Mutating a minibinder against a DUF7768 domain-containing protein

The target, a DUF7768 domain-containing protein from the Terrabacteria group (possibly just one domain of it): MAMRRVIIESPYGKTVDGRQAGAIEIVRNVTYAQRAMAHSLSLGEAPYLSHLLYTQCLDDSDPVQRKQGIAAGRRWGDAAEVCAVYVDYGVTPGMKEGMKHHEQNRIGVAARSIGKNP

The starting binder, 93 residues long: SDITDKKIEKLDKILKEVNKKMEERDYDAVEKMVDEAVDNYFKPQSKVAKKEFRKLLKKLRNSSESDREKDEKELKDFVKFVFEQLKEQLKQQ

Folding the sequences together gives this model.
Amino acid sequence: MAMRRVIIESPYGKTVDGRQAGAIEIVRNVTYAQRAMAHSLSLGEAPYLSHLLYTQCLDDSDPVQRKQGIAAGRRWGDAAEVCAVYVDYGVTPGMKEGMKHHEQNRIGVAARSIGKNP
Amino acid sequence: SDITDKKIEKLDKILKEVNKKMEERDYDAVEKMVDEAVDNYFKPQSKVAKKEFRKLLKKLRNSSESDREKDEKELKDFVKFVFEQLKEQLKQQ
């Protein structure tokens, strides 16, 4: 059975409305993103989450490099069959932009909750 | 299990000692103890947690006396949050 390609949207805590996110928010968001990946895997899916990948090699506080990572992630996300939006900590403006991008590319968007201990 | 419960008790003891060393301004001890706890128990997230920890510790090391109470509380809250995440991860294994 082929694993569905899933592009994940989750909070990305480096910058919120032009301000830098606090340390607790940053660690919480990274931990939640990893749990969302594991949750999608448990459903038999092939999840992709660009901010866990590109932030290992780009300086996310540099606006040019941040835009590069987002664009690259969305390019891979264009091959996704569904966009899964993990909402246990809300939907940020960046998540809404990603959802709009995928809707414009005719990728279905579904909200999800991990449920137990996000 | 008894092994998990003992690890949780150890993390609680480490957190208490970290807070004591922070109040004593022994920041080298704080750094060593938190790094070891994160390395031993918080994989694979240890790199991000240690990066944020070092930023807050550096801020506290450089804090004026008027800012010290605020900066110390910020670091204590962060370390407590990290230790709660470590304990939660152990409970889910």

The site centers on a target helix presenting A23, I24, I26, V27 and V30, a hydrophobic strip bordered by polar R28, T31 and Q34. From the binder's helix 4, F78 rests on A23, I24 and V27, and F81 on I24, V27 and R28. From helix 3, V48 meets V30, E52 meets A23 and I26, and L56 meets A23. In the preceding binder loop, F42 touches V27 and Q45 hydrogen-bonds to Q34.

All complexes here are models, and all binding outcomes are predicted from them, not measured. Each variant is built on the running best and compared with it. Mutations always refer to binder residues.

Variant 1. With Q45→N, L56→V, F81→I and Q92→N, computed binding goes down sharply. The model cannot place the binder reliably, so the new contacts are unknown. Q45, L56 and F81 all touch the target and all become smaller, which may leave gaps, but their effects cannot be separated.

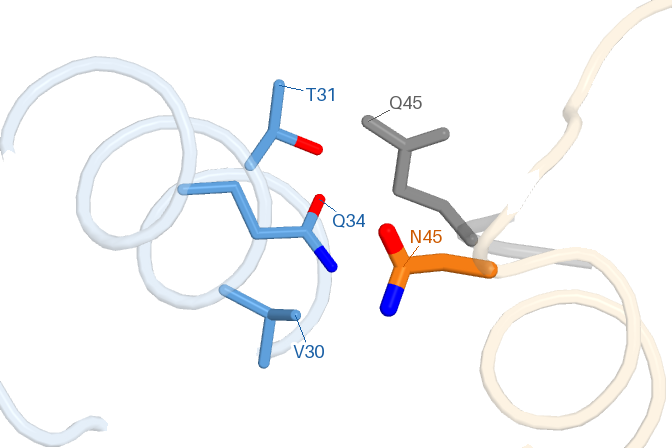
Q45→N, laid onto the earlier design's pose, near target V30, T31 and Q34, with the old side chain gray, the new one orange and target residues blue. The close-ups each come from a single predicted structure, whose polar contacts are dashed; the text counts only contacts that most of the models share.

Variant 2. K51→Y with F81→M ranks far lower, and its pose is uncertain. Tyrosine removes a positive charge near target K14, which might seem helpful. Methionine, however, replaces the flat ring lying across target I24, V27 and R28 with a flexible chain. Either mutation could be responsible.

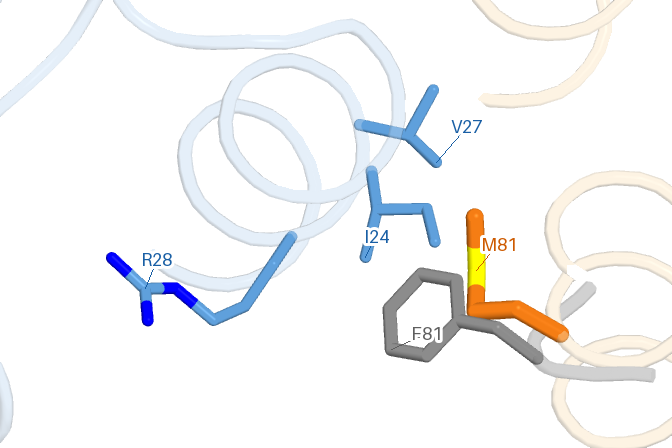
F81→M beside target I24, V27 and R28.

Variant 3. Combining F42→L, P44→E, D77→P and F81→M gives what is expected to be a much weaker binder. No dependable complex emerges. The aromatic rings at 42 and 81, both against target V27, are gone, and proline, lacking a backbone NH, may disrupt helix 4 just before F78.

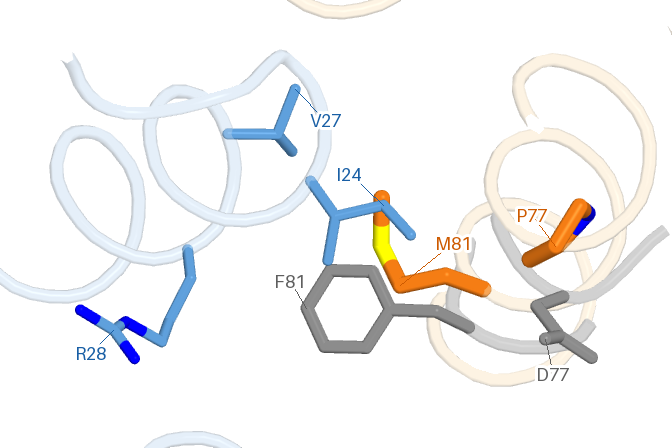
F81→M and D77→P with target I24, V27 and R28.

Variant 4. Q45→S with Q85→L ranks higher and becomes the running best. Serine gives up the hydrogen bond to target Q34, so that bond appears dispensable. Q85 grazes target T31 and R35, whereas L85 lightly touches V27, T31, N117 and P118, and binder E88 now settles against P118. Leucine may extend the hydrophobic face, though neither mutation is tested alone.

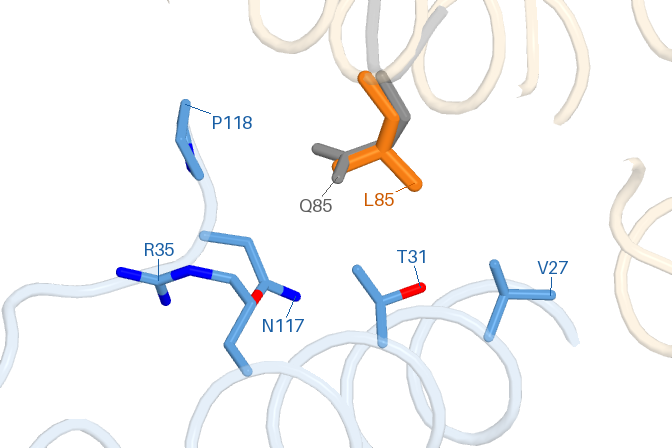
Q85→L among target V27, T31, R35, N117 and P118.

Variant 5. A29→K, P44→S, E65→D and Q92→K leave computed binding about level, and are not kept. Positions 29 and 65 make no lasting target contact. K92 trades a faint touch on target P118 for a like charge near R35, while binder S45 bonds to Q34 and F42 reaches T31. These shifts may cancel, or may each matter little.

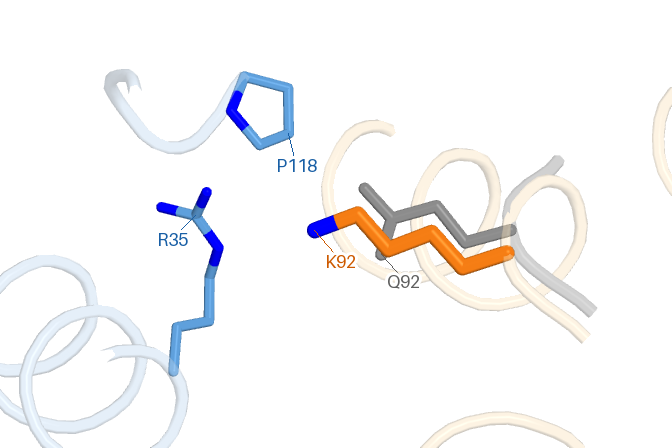
Q92→K near target R35 and P118.

Variant 6. V30→A ranks about the same and is set aside. This is the binder's own V30, in helix 2, and neither side chain has a persistent contact with the target.

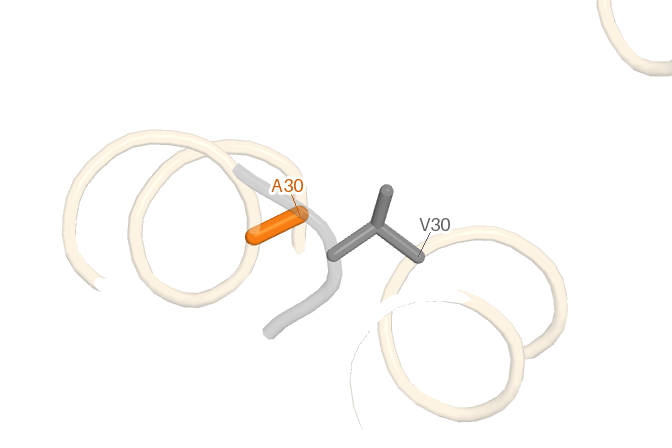
V30→A, with no target residue close enough to draw.

Variant 7. Under L56→R and D77→A, computed binding falls steeply and the pose becomes unreliable. D77 only skims target I24, but L56 lies against A23, whose methyl group offers nothing to a charged arginine. That makes position 56 the likelier cause.

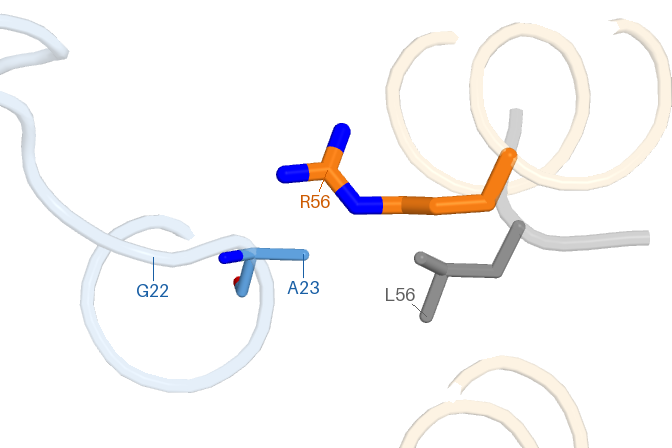
L56→R next to target G22 and A23.

Variant 8. E52→P, D77→P, F78→Y and E84→M together rank far lower. The model finds no convincing arrangement. Prolines enter both contacting helices, and tyrosine adds a hydroxyl to the ring covering target A23, I24 and V27. Backbone distortion and a buried polar group are both plausible explanations.

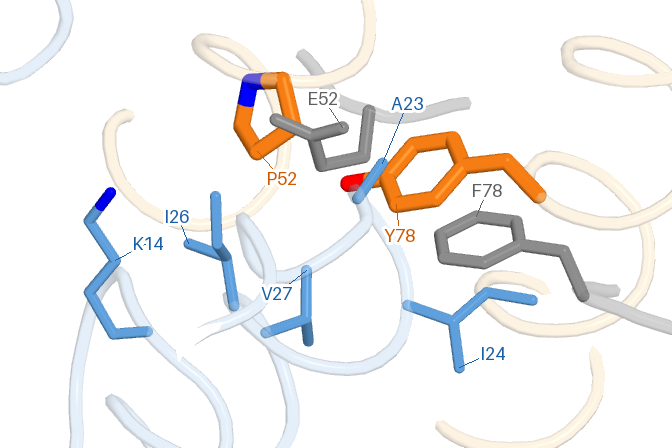
F78→Y and E52→P with target K14, A23, I24, I26 and V27.

Variant 9. L56→R alone is expected to make a far weaker binder, again without a trustworthy pose. Arginine is therefore enough to produce a drop like that in variant 7, without D77→A. The contact with target A23 probably calls for a nonpolar side chain.

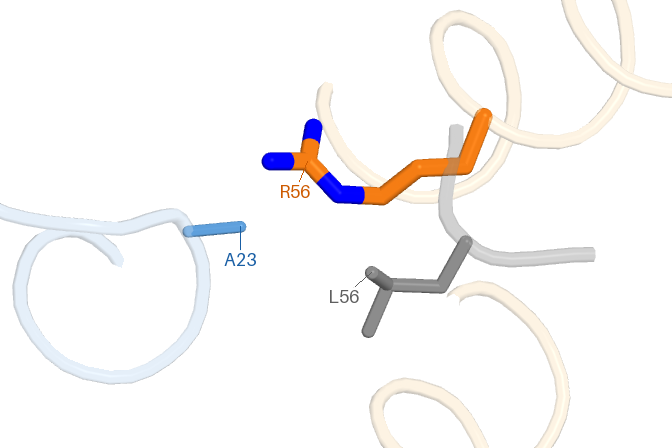
L56→R beside target A23.

Variant 10. The single mutation F78→I sends computed binding far down, leaving the binder's placement uncertain. Isoleucine is still hydrophobic, so that property alone is insufficient. A smaller side chain, branched near the backbone, probably cannot span target A23, I24 and V27 as the ring does.

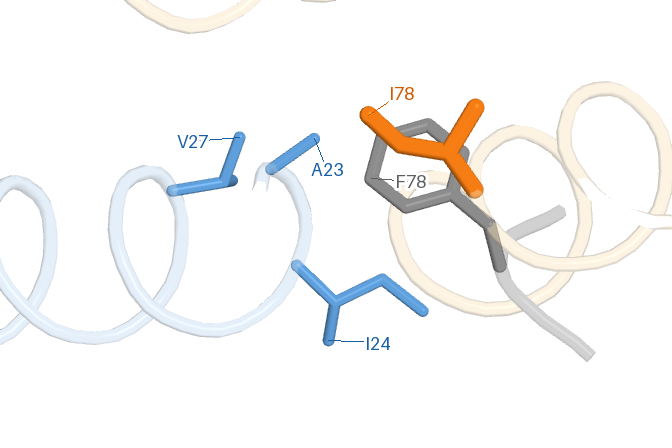
F78→I facing target A23, I24 and V27.

Variant 11. With E88→V, the ranking holds about steady, and E88 stays. Glutamate rests on target P118, while valine rests on neighboring N117. This edge of the interface does not seem to need the negative charge.

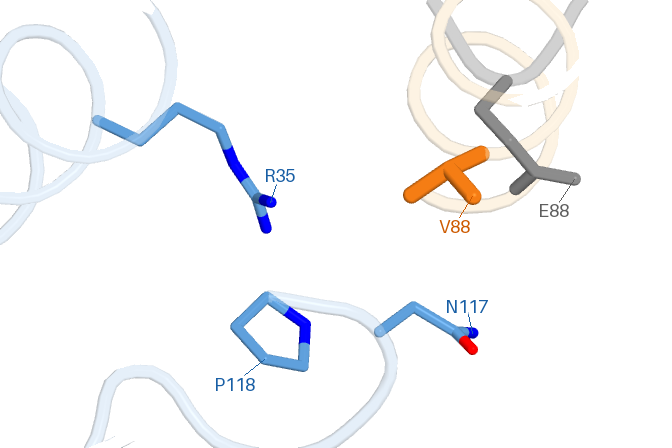
E88→V near target R35, N117 and P118.

Variant 12. V48→M, K55→V, F81→Y and E84→L rank much lower. Here a pose survives. M48 keeps target V30 and adds I26, Y81 keeps phenylalanine's partners, and V55 and L84 make no stable contact. The contacts do not explain the loss, although tyrosine's hydroxyl could be costly to bury.

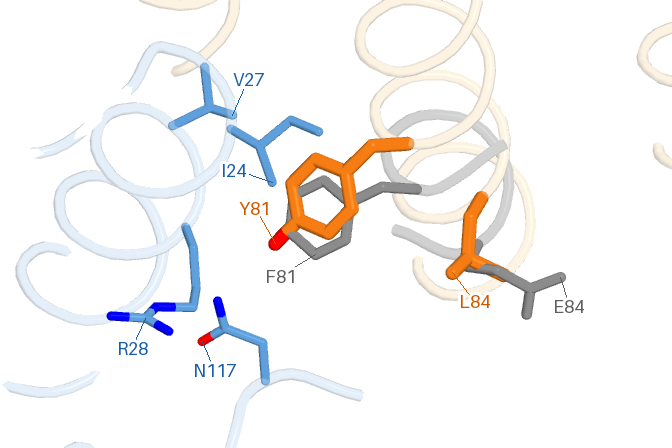
F81→Y and E84→L with target I24, V27, R28 and N117.

Variant 13. With T4→V, V38→I, P44→K and E52→Q, computed binding goes up, and all four are carried forward. Positions 4 and 38 remain off the interface. Q52 covers target A23, I26 and V27 just as E52 does, but a neutral amide may suit that nonpolar surface better. K44 hydrogen-bonds to target Q34 through its backbone, where P44 has no regular contact. Binder S45 also bonds to Q34, while E88 leaves P118. No single mutation can take the credit.

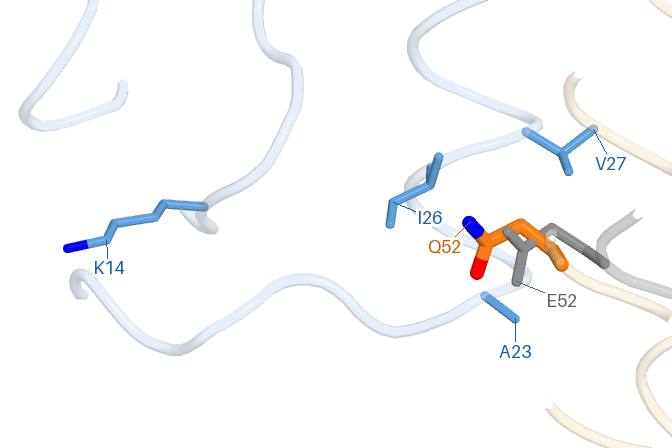
E52→Q with target K14, A23, I26 and V27.

Variant 14. V48→T leaves the ranking essentially unchanged and is not adopted. Threonine, shaped much like valine, keeps target V30 and also touches V27, while binder K44 loses its bond to Q34. A small polar group seems tolerable here.

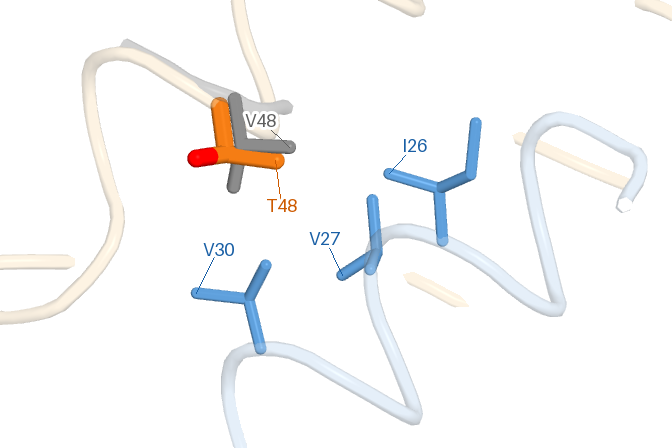
V48→T beside target I26, V27 and V30.

Variant 15. K43→L is expected to give a stronger binder, and takes over as the running best. Neither lysine nor leucine makes a sustained target contact from this loop position. Elsewhere, binder A49 comes to rest on target V27, and S45 loses its bond to Q34. The benefit is presumably indirect, perhaps through a shift in how the loop seats helix 3.

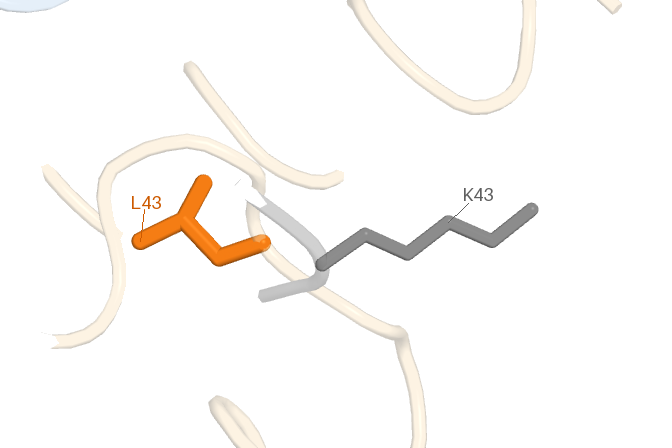
K43→L, with no target residue near enough to show.

Variant 16. V48→A, F81→M, E88→K and Q92→N bring computed binding down a long way. A48 still touches target V30, but M81 retains only I24 and V27, losing R28. K88 meets N117 and hydrogen-bonds to the backbone of P118, yet puts positive charge near R35. N92 loses a light touch on P118. Reduced coverage and charge repulsion could both contribute.

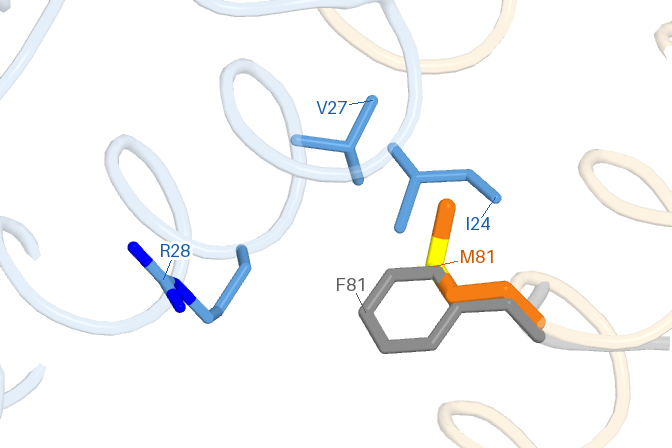
F81→M against target I24, V27 and R28.

Variant 17. The variant carrying K47→W, F78→S, F81→I and E88→R ranks far below the running best. With no credible pose, it is unclear what tryptophan does where K47 brushes target Q56. Removing both helix 4 rings from the hydrophobic strip is a likely cause, given variant 10.

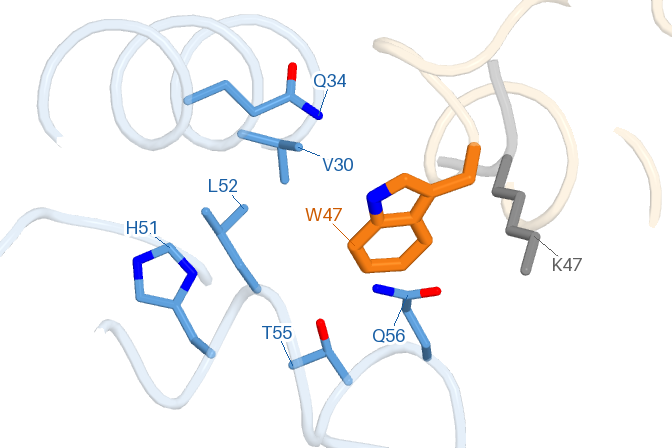
K47→W among target V30, Q34, H51, L52, T55 and Q56.

Variant 18. V48→T, now alongside L43, again leaves computed binding much as it is, and valine stays. Threonine keeps target V30 and adds V27, as before. An extra contact need not bring a predicted gain.

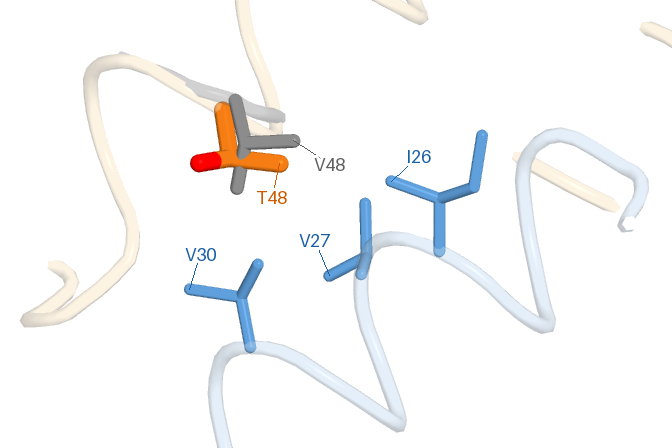
V48→T with target I26, V27 and V30.

The best design overall is variant 15, which carries T4→V, V38→I, K43→L, P44→K, Q45→S, E52→Q and Q85→L. It ranks far above the start, and its interface is predicted with confidence.

Its sequence: SDIVDKKIEKLDKILKEVNKKMEERDYDAVEKMVDEAIDNYFLKSSKVAKKQFRKLLKKLRNSSESDREKDEKELKDFVKFVFELLKEQLKQQ

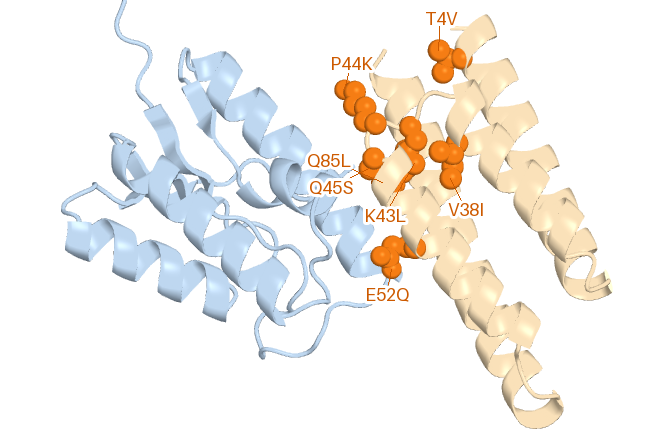
The whole final complex, with the target pale blue, the binder pale orange and the side chains that differ from the start as orange spheres.

For this target, the predictions favor close, mostly nonpolar coverage of the helix from A23 to V30. On the binder, they favor phenylalanine at 78, over target A23, I24 and V27, and leucine at 56, against A23. Single mutations support both choices. They also favor phenylalanine at 81, over I24, V27 and R28: every variant replacing it ranks far lower, though always with other mutations present. Valine or threonine serves at 48 against target V30, while A49 meets V27 and neutral Q52 lies along A23, I26 and V27.

At the rim, the best model has hydrogen bonds from the binder's K44 backbone to target Q34 and from S45 to T31, with E88 on P118, but these contacts come and go between variants. Leucine is favored at 43 despite lacking a steady contact, and leucine at 85 belongs to a favored pair of mutations. The predictions argue most clearly against arginine at 56 and isoleucine at 78, and more tentatively against other replacements for the two rings or prolines within the contacting helices.